Substitutions in a minibinder against a YbjN domain-containing protein

Target, a YbjN domain-containing protein from Actinomycetota, possibly a single domain of it: MSDEISSPDELHILKTKIDNWLQGRVNENSVIQSADYDVEENRWYVRIQGEEKQNSMILMTLGQRTLQFETYVMPSPEENEAKFYEHLLRRNQNLHGISFSIGSENALYLSGGIKNHWISEKNLDWMIGSIYAAIELCFKPALRIGFESRFSE

Starting minibinder, 93 residues: MRERRRGDSLDIFLRDADGERQVLNVGASRRSSRAGILLADSSPGLDILISQLQDIAARYPDDRAEAVEVVVRLLREHGREDDAERLRAAFER

This is the structural model for those sequences.
């Protein structure tokens, strides 16, 4: 039921719902600064402004079953790799619907998803808010662990 | 290579056989909050940015010149001329 493939018509309805939600959030001076749609990837590039990490780009990709969220957080650590990854794994225990991971090029990513059947303004708001909060809490502590020598002196 | 820019921030995406990936996120603002350190905001942040660009250049040599120039331009447009020159110098050997 919730795992069924969305039809082309259903995907069009979901795309329209996502478009309208993004337009509303950009217009109301939220943390969402802008959003651009790429038809080739069926993807929105959503720019978020924060305090600890001032600029983030969240990729929202609408697939046949799942709206996927992904954001590049920082490069792979230069040092203290075991402590760095342990820190992030422990952070994951308190995250809901999202998790930190190692992506291509060994960079640190944060990703999650919403099943197409569950796409709603409330769930979209919750997902963006969860990603924003996780980045704000984790970015600087993780950076100071993985790049410790660059912040000495 | 594809860049996406707004104001003082820049995101660089590169494409390979596995698809499009973000490989760089740069902020050019000299402002920092009590808790904020941008990768390009201070000497430690600039060194990290240079290291990132060196890794990108090694992995995607055809995009090296464009990636470096876009970041240099971003820094210069936001008054970071010393940082831009230091970054450019790191790639002119």
């Amino acid at each position: 039921m919730s795992d069924e493939i969305s039809s082309p018509d259903e995907l069009h309805i979901l795309k329209t719902k996502i478009d309208n939600w993004l337009q509303g959030r950009v217009n109301e001076n939220s943390v969402i600064q802008s959003a651009d749609y790429d038809v080739e990837e069926n993807r929105w590039y959503v720019r978020i402004q924060g305090e600890e990490k001032q600029n983030s780009m969240i990729l929202m990709t609408l697939g046949q079953r799942t709206l996927q969220f992904e954001t590049y957080v920082m490069p792979s650590p230069e040092e203290n790799e075991a402590k760095f990854y342990e820190h992030l794994l422990r952070r994951n225990q308190n995250l809901h619907g999202i998790s930190f991971s190692i992506g291509s090029e060994n960079a640190l990513y944060l990703s999650g998803g919403i099943k197409n059947h569950w796409i709603s303004e409330k769930n979209l708001d919750w997902m963006i808010g969860s990603i924003y909060a996780a980045i704000e809490l984790c970015f600087k502590p993780a950076l100071r662990i993985g790049f410790e020598s660059r912040f000495s002196e | 290579m594809r860049e996406r820019r707004r104001g003082d921030s820049l995101d660089i995406f590169l494409r390979d056989a596995d698809g499009e990936r973000q490989v760089l996120n740069v902020g050019a603002s000299r402002r920092s909050s009590r808790a904020g350190i941008l990768l390009a905001d201070s000497s430690p942040g600039l060194d990290i940015l240079i290291s990132q660009l060196q890794d990108i250049a090694a992995r995607y040599p055809d995009d090296r010149a464009e990636a470096v120039e876009v970041v240099v331009r971003l820094l210069r447009e936001h008054g970071r001329e010393d940082d831009a020159e230091r970054l450019r110098a790191a790639f002119e050997r």

The site spanned strands, loops and helices of the target. Three binder strands lay against a surface where target Y45, M57, L59 and Y72 sat among charged residues such as D38, R47 and E70. The binder's first helix ran from target F147, R150 and F151 past P75 to E105. All structures and effects here were computed rather than measured, with each effect taken from a comparison of predicted interfaces. Substitutions always refer to the binder, and the starting design was the initial running best.

R5Y+S51H changed a first-strand arginine that grazed target R47 and a first-helix serine in light contact with target E78 and R150. Versus the running best, this variant was predicted to be the weaker binder, and it was dropped. It could not be placed reliably on the target. Either new ring may have fitted poorly, but the faint original contacts did not explain the loss.

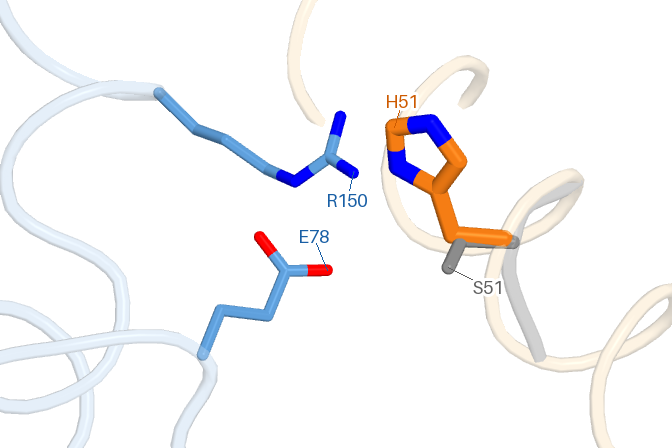
S51H near target E78 and R150, overlaid on the earlier pose, with the old side chain gray, the new one orange and target residues blue. Only one of the repeated predictions is pictured each time, with dashes for its possible hydrogen bonds; the text counts only contacts that most of the models share.

F13S+E20D altered the second and third strands. Binder F13 rested on target Y45 and L59, while binder E20 made a salt bridge to target R43 and a hydrogen bond to Y45, close to the like-charged D38. The pair was predicted to be very detrimental to binding and was discarded. No dependable binding mode emerged. Serine cannot cover a hydrophobic patch as phenylalanine does, and aspartate has less reach than glutamate, so either could have been responsible.

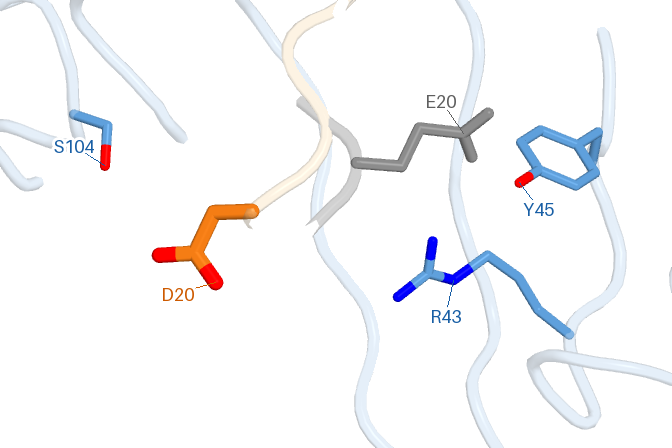
E20D overlaid on the earlier pose, with target R43, Y45 and S104.

R21Q+I37E replaced a third-strand arginine that paired with target E70 and a loop isoleucine that brushed target F139 and L143. Of the two designs, the better predicted binder was the running best, by a wide margin. The variant's placement was uncertain. Removing a salt bridge and bringing a charge toward hydrophobic residues were both plausible costs.

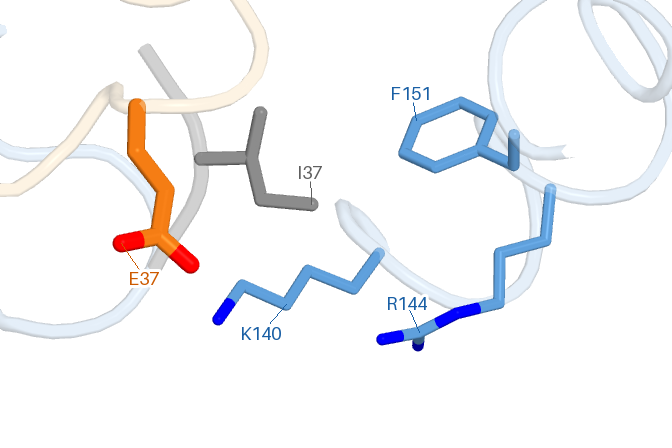
I37E with target K140, R144 and F151.

L38N changed a loop leucine that lay against target Q54. Predicted binding improved, and the variant became the running best. The asparagine made only light contact with target Q54 and N55. An amide probably suited these polar neighbors better than a hydrocarbon did, although no new hydrogen bond appeared in this model.

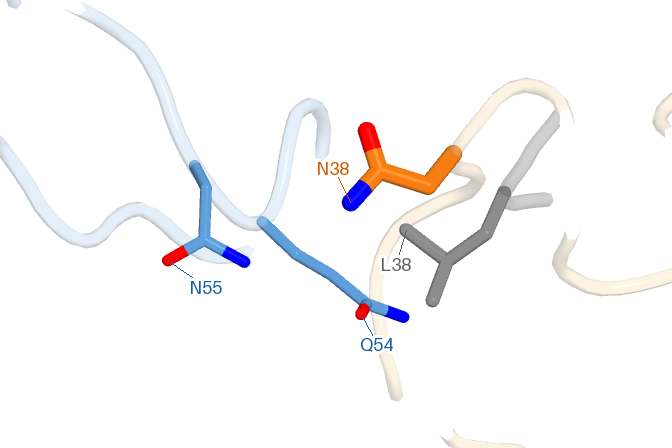
L38N with target Q54 and N55.

N25Q+R59L involved a third-strand asparagine resting on target Y72 and a first-helix arginine that lay along target E105 and formed a salt bridge with it. The expected effect on affinity was strongly detrimental, and neither substitution was kept. The model gave no trustworthy arrangement of the complex. Leucine could not preserve the charge pair, and the longer glutamine may have crowded the tyrosine, but these effects were not separated.

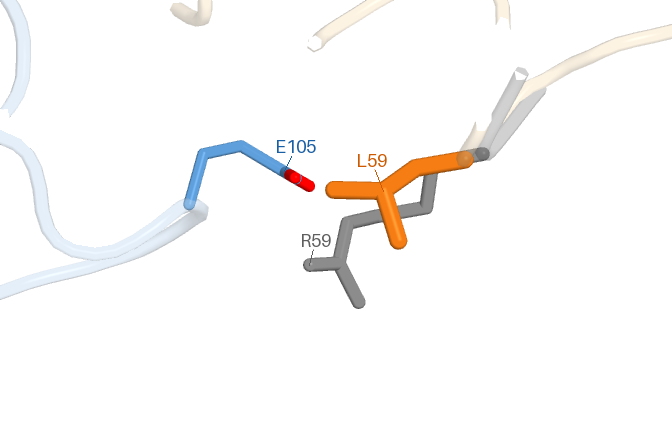
R59L overlaid on the earlier pose, with target E105.

N25V changed only the asparagine that lay against target Y72. Under this substitution, computed affinity went down sharply, so binder N25 stayed. The variant had no well-defined position on the target. Valine is close to asparagine in size but is nonpolar and branches nearer the backbone, which suggested that polarity or shape mattered here.

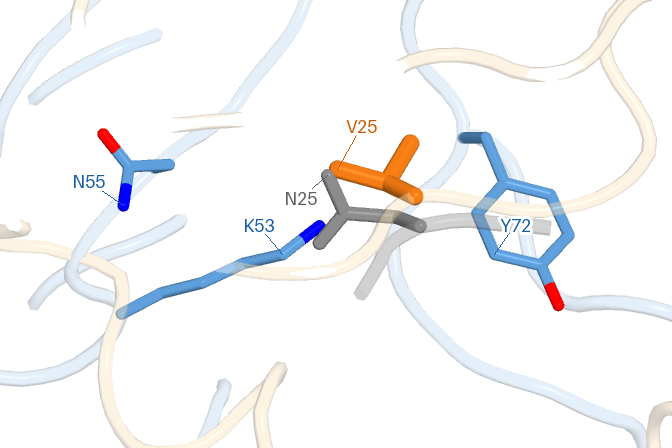
N25V overlaid on the earlier pose, with target K53, N55 and Y72.

R6V+D55H replaced a first-strand arginine lying against target S34 and R47, and a first-helix aspartate with no consistent target contact. Versus the running best, this variant was predicted to be the stronger binder, and both substitutions were carried forward. Binder V6 only grazed the old partners, while H55 hydrogen-bonded to target E105. Elsewhere, binder S51 gained a hydrogen bond to target E78 and binder Y60 settled against target E105, while hydrogen bonds from binder R4 to target R47 and binder R21 to target S104 disappeared. Each substitution may have eased a repulsion, near target R47 and E105 respectively, but neither could be credited alone.

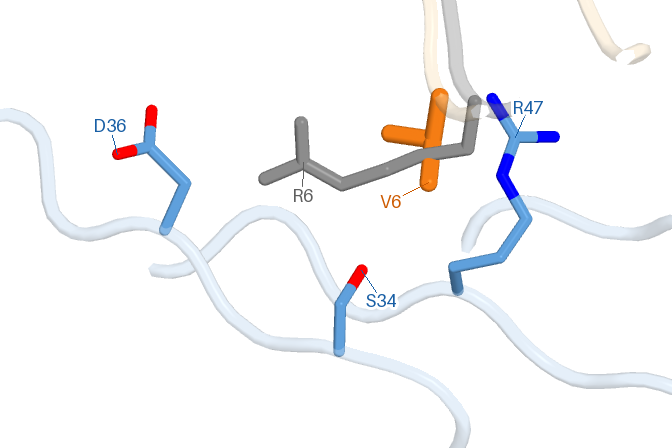
R6V with target S34, D36 and R47.

S32T+S51D changed a loop serine that skimmed target Q54 and the helix serine now hydrogen-bonded to target E78. Applied to this binder, the pair was predicted to be highly detrimental, and it was set aside. Binder T32 had no lasting contact. Binder D51 formed a salt bridge with target R150 but also sat near target E78, and binder Y60 lost its packing against target E105. Repulsion between the acids may have outweighed the new bridge, though a cost from S32T was not excluded.

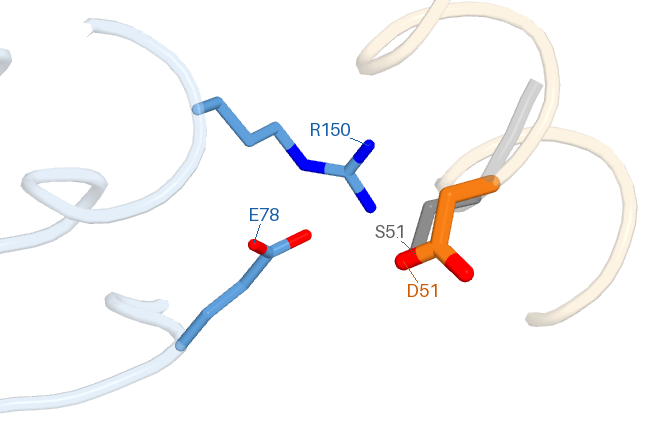
S51D with target E78 and R150.

D16T+R34K altered two loop residues, neither in steady contact with the target. Of the two designs, the better predicted binder was the variant, which became the running best. Binder T16 lay against target S104 and hydrogen-bonded to it, while binder K34 found no regular partner. Binder D18 also gained a hydrogen bond to target S104, and binder V6 closed onto target R47. Binder R2 bonded to target Y45 as binder E20 lost its links to target R43 and Y45. The contacts pointed toward the threonine, but it was not tested alone.

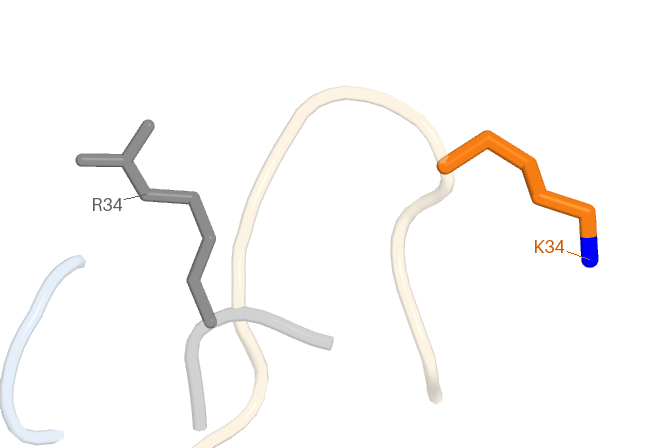
R34K with the old binder overlaid on the new pose and no target residue close enough to draw.

L24K replaced a third-strand leucine in slight contact with target Y72. Predicted binding deteriorated greatly, and the leucine was retained. No reliable complex was obtained. So small a contact hardly explained the loss, and the leucine may instead have supported the binder's own fold in a way that a charged residue could not.

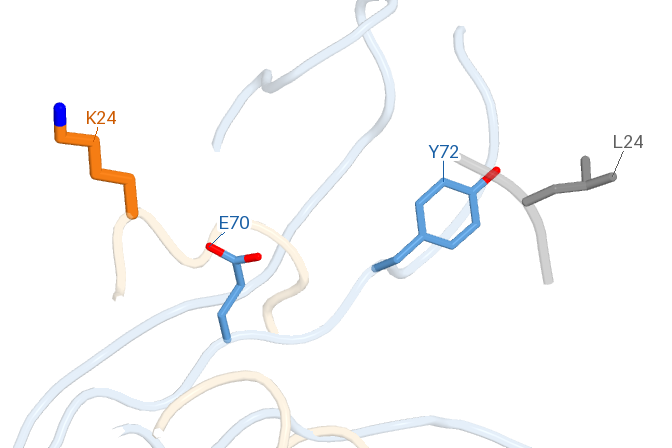
L24K overlaid on the earlier pose, with target E70 and Y72.

Q22D changed a third-strand glutamine that rested on target Y72 and made a backbone hydrogen bond to target Y109. Essentially no effect on affinity was expected, and the running best stood. Aspartate kept both interactions, probably because a backbone bond needs no particular side chain and the shorter residue still reached the ring.

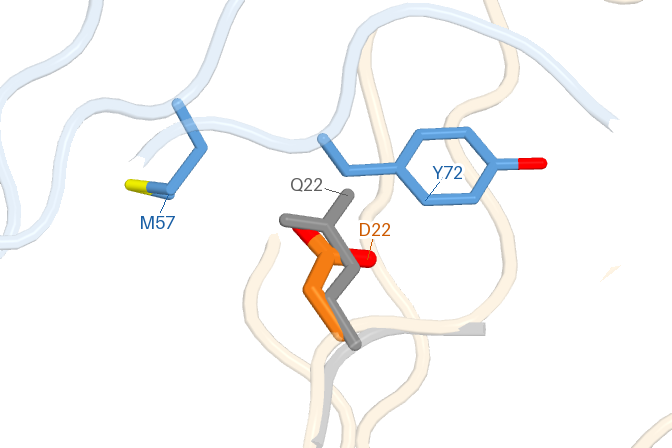
Q22D with target M57 and Y72.

P44A replaced a first-helix proline that sat against target F151. Under this substitution, modelled affinity went up, and the variant became the running best. Alanine contacted both R150 and F151 of the target. Nearby, binder A40 gained packing and a backbone-to-backbone hydrogen bond with target E52. Removing the rigid proline ring may have let the helix and the preceding loop settle closer.

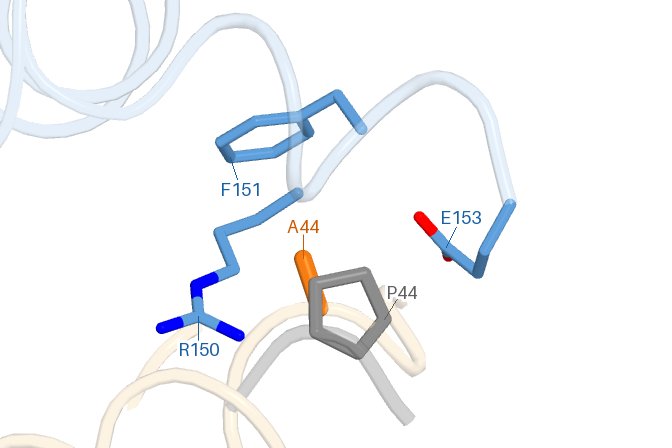
P44A with target R150, F151 and E153.

D18E lengthened the loop aspartate that hydrogen-bonded to target S104. Versus the running best, the variant was predicted to be the weaker binder and was not kept. Glutamate retained a hydrogen bond to target S104, reached its backbone as well and lay against it. These added contacts did not explain the outcome, although ordering a longer, more flexible side chain may have carried a cost.

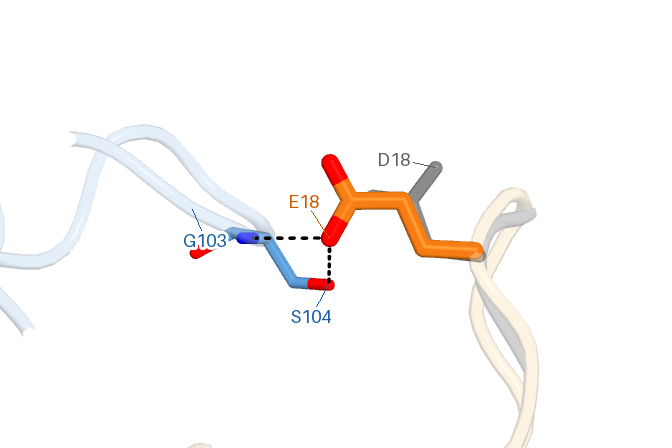
D18E with target G103 and S104.

D18N exchanged the same aspartate, the partner of target S104, for a neutral residue of similar size. It was predicted to be detrimental to binding, so the aspartate stayed. Asparagine only brushed target S104, and binder R31 lost its salt bridge to target E51. Together with D18E, this suggested that the position favored both short length and negative charge.

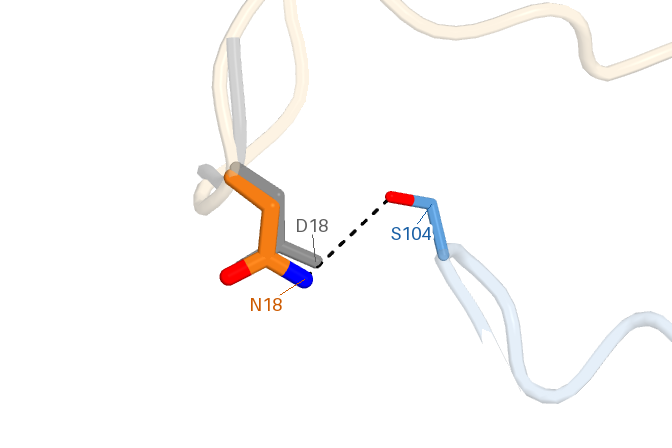
D18N with target S104.

V6D+Q52I changed the first-strand valine resting on target R47 and a first-helix glutamine resting on target P75. Of the two designs, the running best was by far the better predicted binder. Binder D6 made a hydrogen bond to target S34 and a salt bridge to target R47, and binder I52 still met target P75, but binder S9 lost its hydrogen bond to target R47. The aspartate may have disturbed the network around that arginine, or the loss of glutamine's polar group may have mattered.

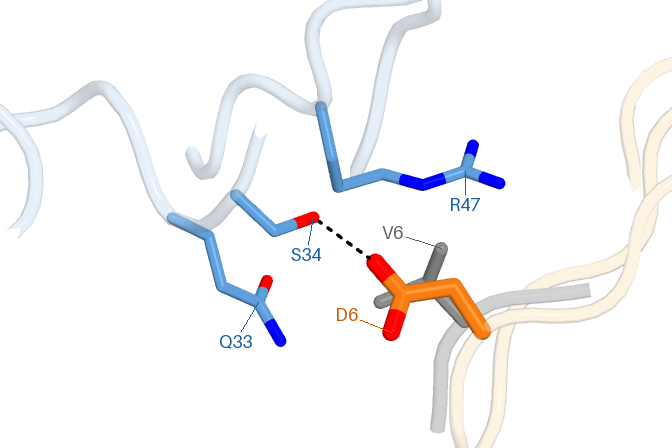
V6D with target Q33, S34 and R47.

N38L restored the starting leucine. By this stage binder N38 lay against target Q54 and N55, with a backbone-to-backbone hydrogen bond to the former and a hydrogen bond to the latter. Predicted binding deteriorated sharply, and asparagine was retained. Leucine contacted target K53, Q54 and N55, and binder D47 and I48 gained packing with target R150 and F151. However, binder R31 lost its bridge to target E51, binder L39 left target F151, and binder A40 lost its backbone bond to target E52. Consistent with L38N, the asparagine seemed to help seat the whole loop.

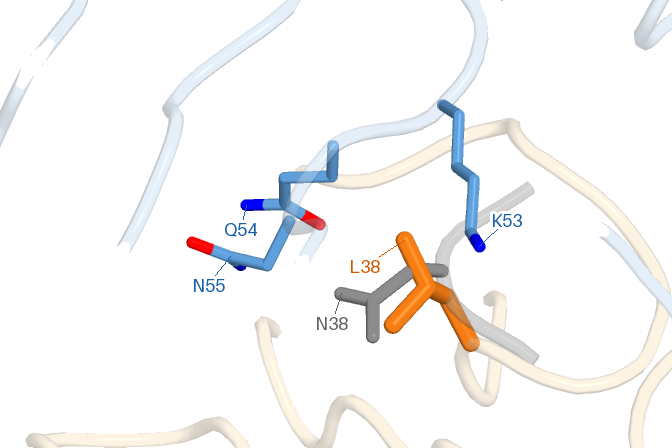
N38L with target K53, Q54 and N55.

Q22R returned to the glutamine that touched target Y72 and bonded through its backbone to target Y109. Under this substitution, predicted affinity went down, and glutamine stayed. Arginine kept those contacts, formed a salt bridge with target E70, bonded to the backbones of target M57 and E70, and touched target L59 and T71. The binder shifted, however. Its V6 gained contact with target S34 and Y45, but its R2 approached the like-charged target R43, its S9 lost target R47 and N55, and its D11 lost the bridge to target R47. Accommodating the long side chain probably cost more along the second strand than it gained locally.

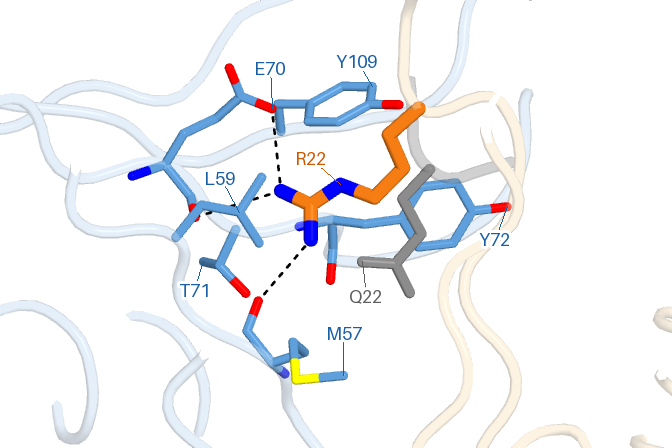
Q22R with target M57, L59, E70, T71, Y72 and Y109.

The best design overall carried R6V+D16T+R34K+L38N+P44A+D55H. It was predicted to bind far better than the start, and its interface was modelled with confidence.

Final sequence: MRERRVGDSLDIFLRTADGERQVLNVGASRRSSKAGINLADSSAGLDILISQLQHIAARYPDDRAEAVEVVVRLLREHGREDDAERLRAAFER

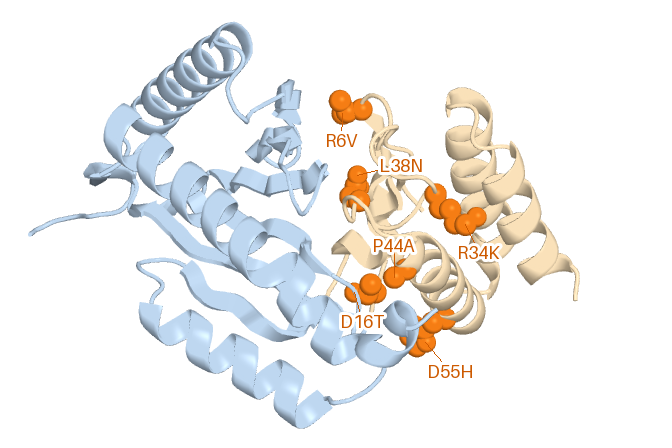
The whole final complex, with the target pale blue, the binder pale orange and side chains that differ from the start as orange spheres.

Along the binder's strands, the predictions favored hydrophobic packing bordered by matched charges. In the final model, binder F13 covered target Y45 and L59, binder S9 and D11 held target R47, binder R21 paired with target E70, and binder R2 and R4 met the acidic target patch of D36, D38 and E41. None of these was tested alone. Single substitutions did support leucine over lysine at binder position 24 and asparagine over valine at 25, while position 22 accepted glutamine or aspartate better than arginine.

In the binder's loops and helix, the predictions favored asparagine at 38 against target Q54 and N55, alanine at 44 against target R150 and F151, and aspartate at 18 beside target S104. Hydrophobic binder I37, L39 and I48 covered the target's helical patch. Paired substitutions gave less direct support for valine at binder position 6, threonine at 16, a small neutral serine at 51 between target E78 and R150, and histidine at 55 and arginine at 59 near target E105.

The predictions argued against extra local contacts that came at the expense of the wider fit. Every substituted residue that made a new salt bridge belonged to a variant with weaker predicted binding. The favored design kept its second strand engaged with target R47 and its loop seated along target E51 to N55.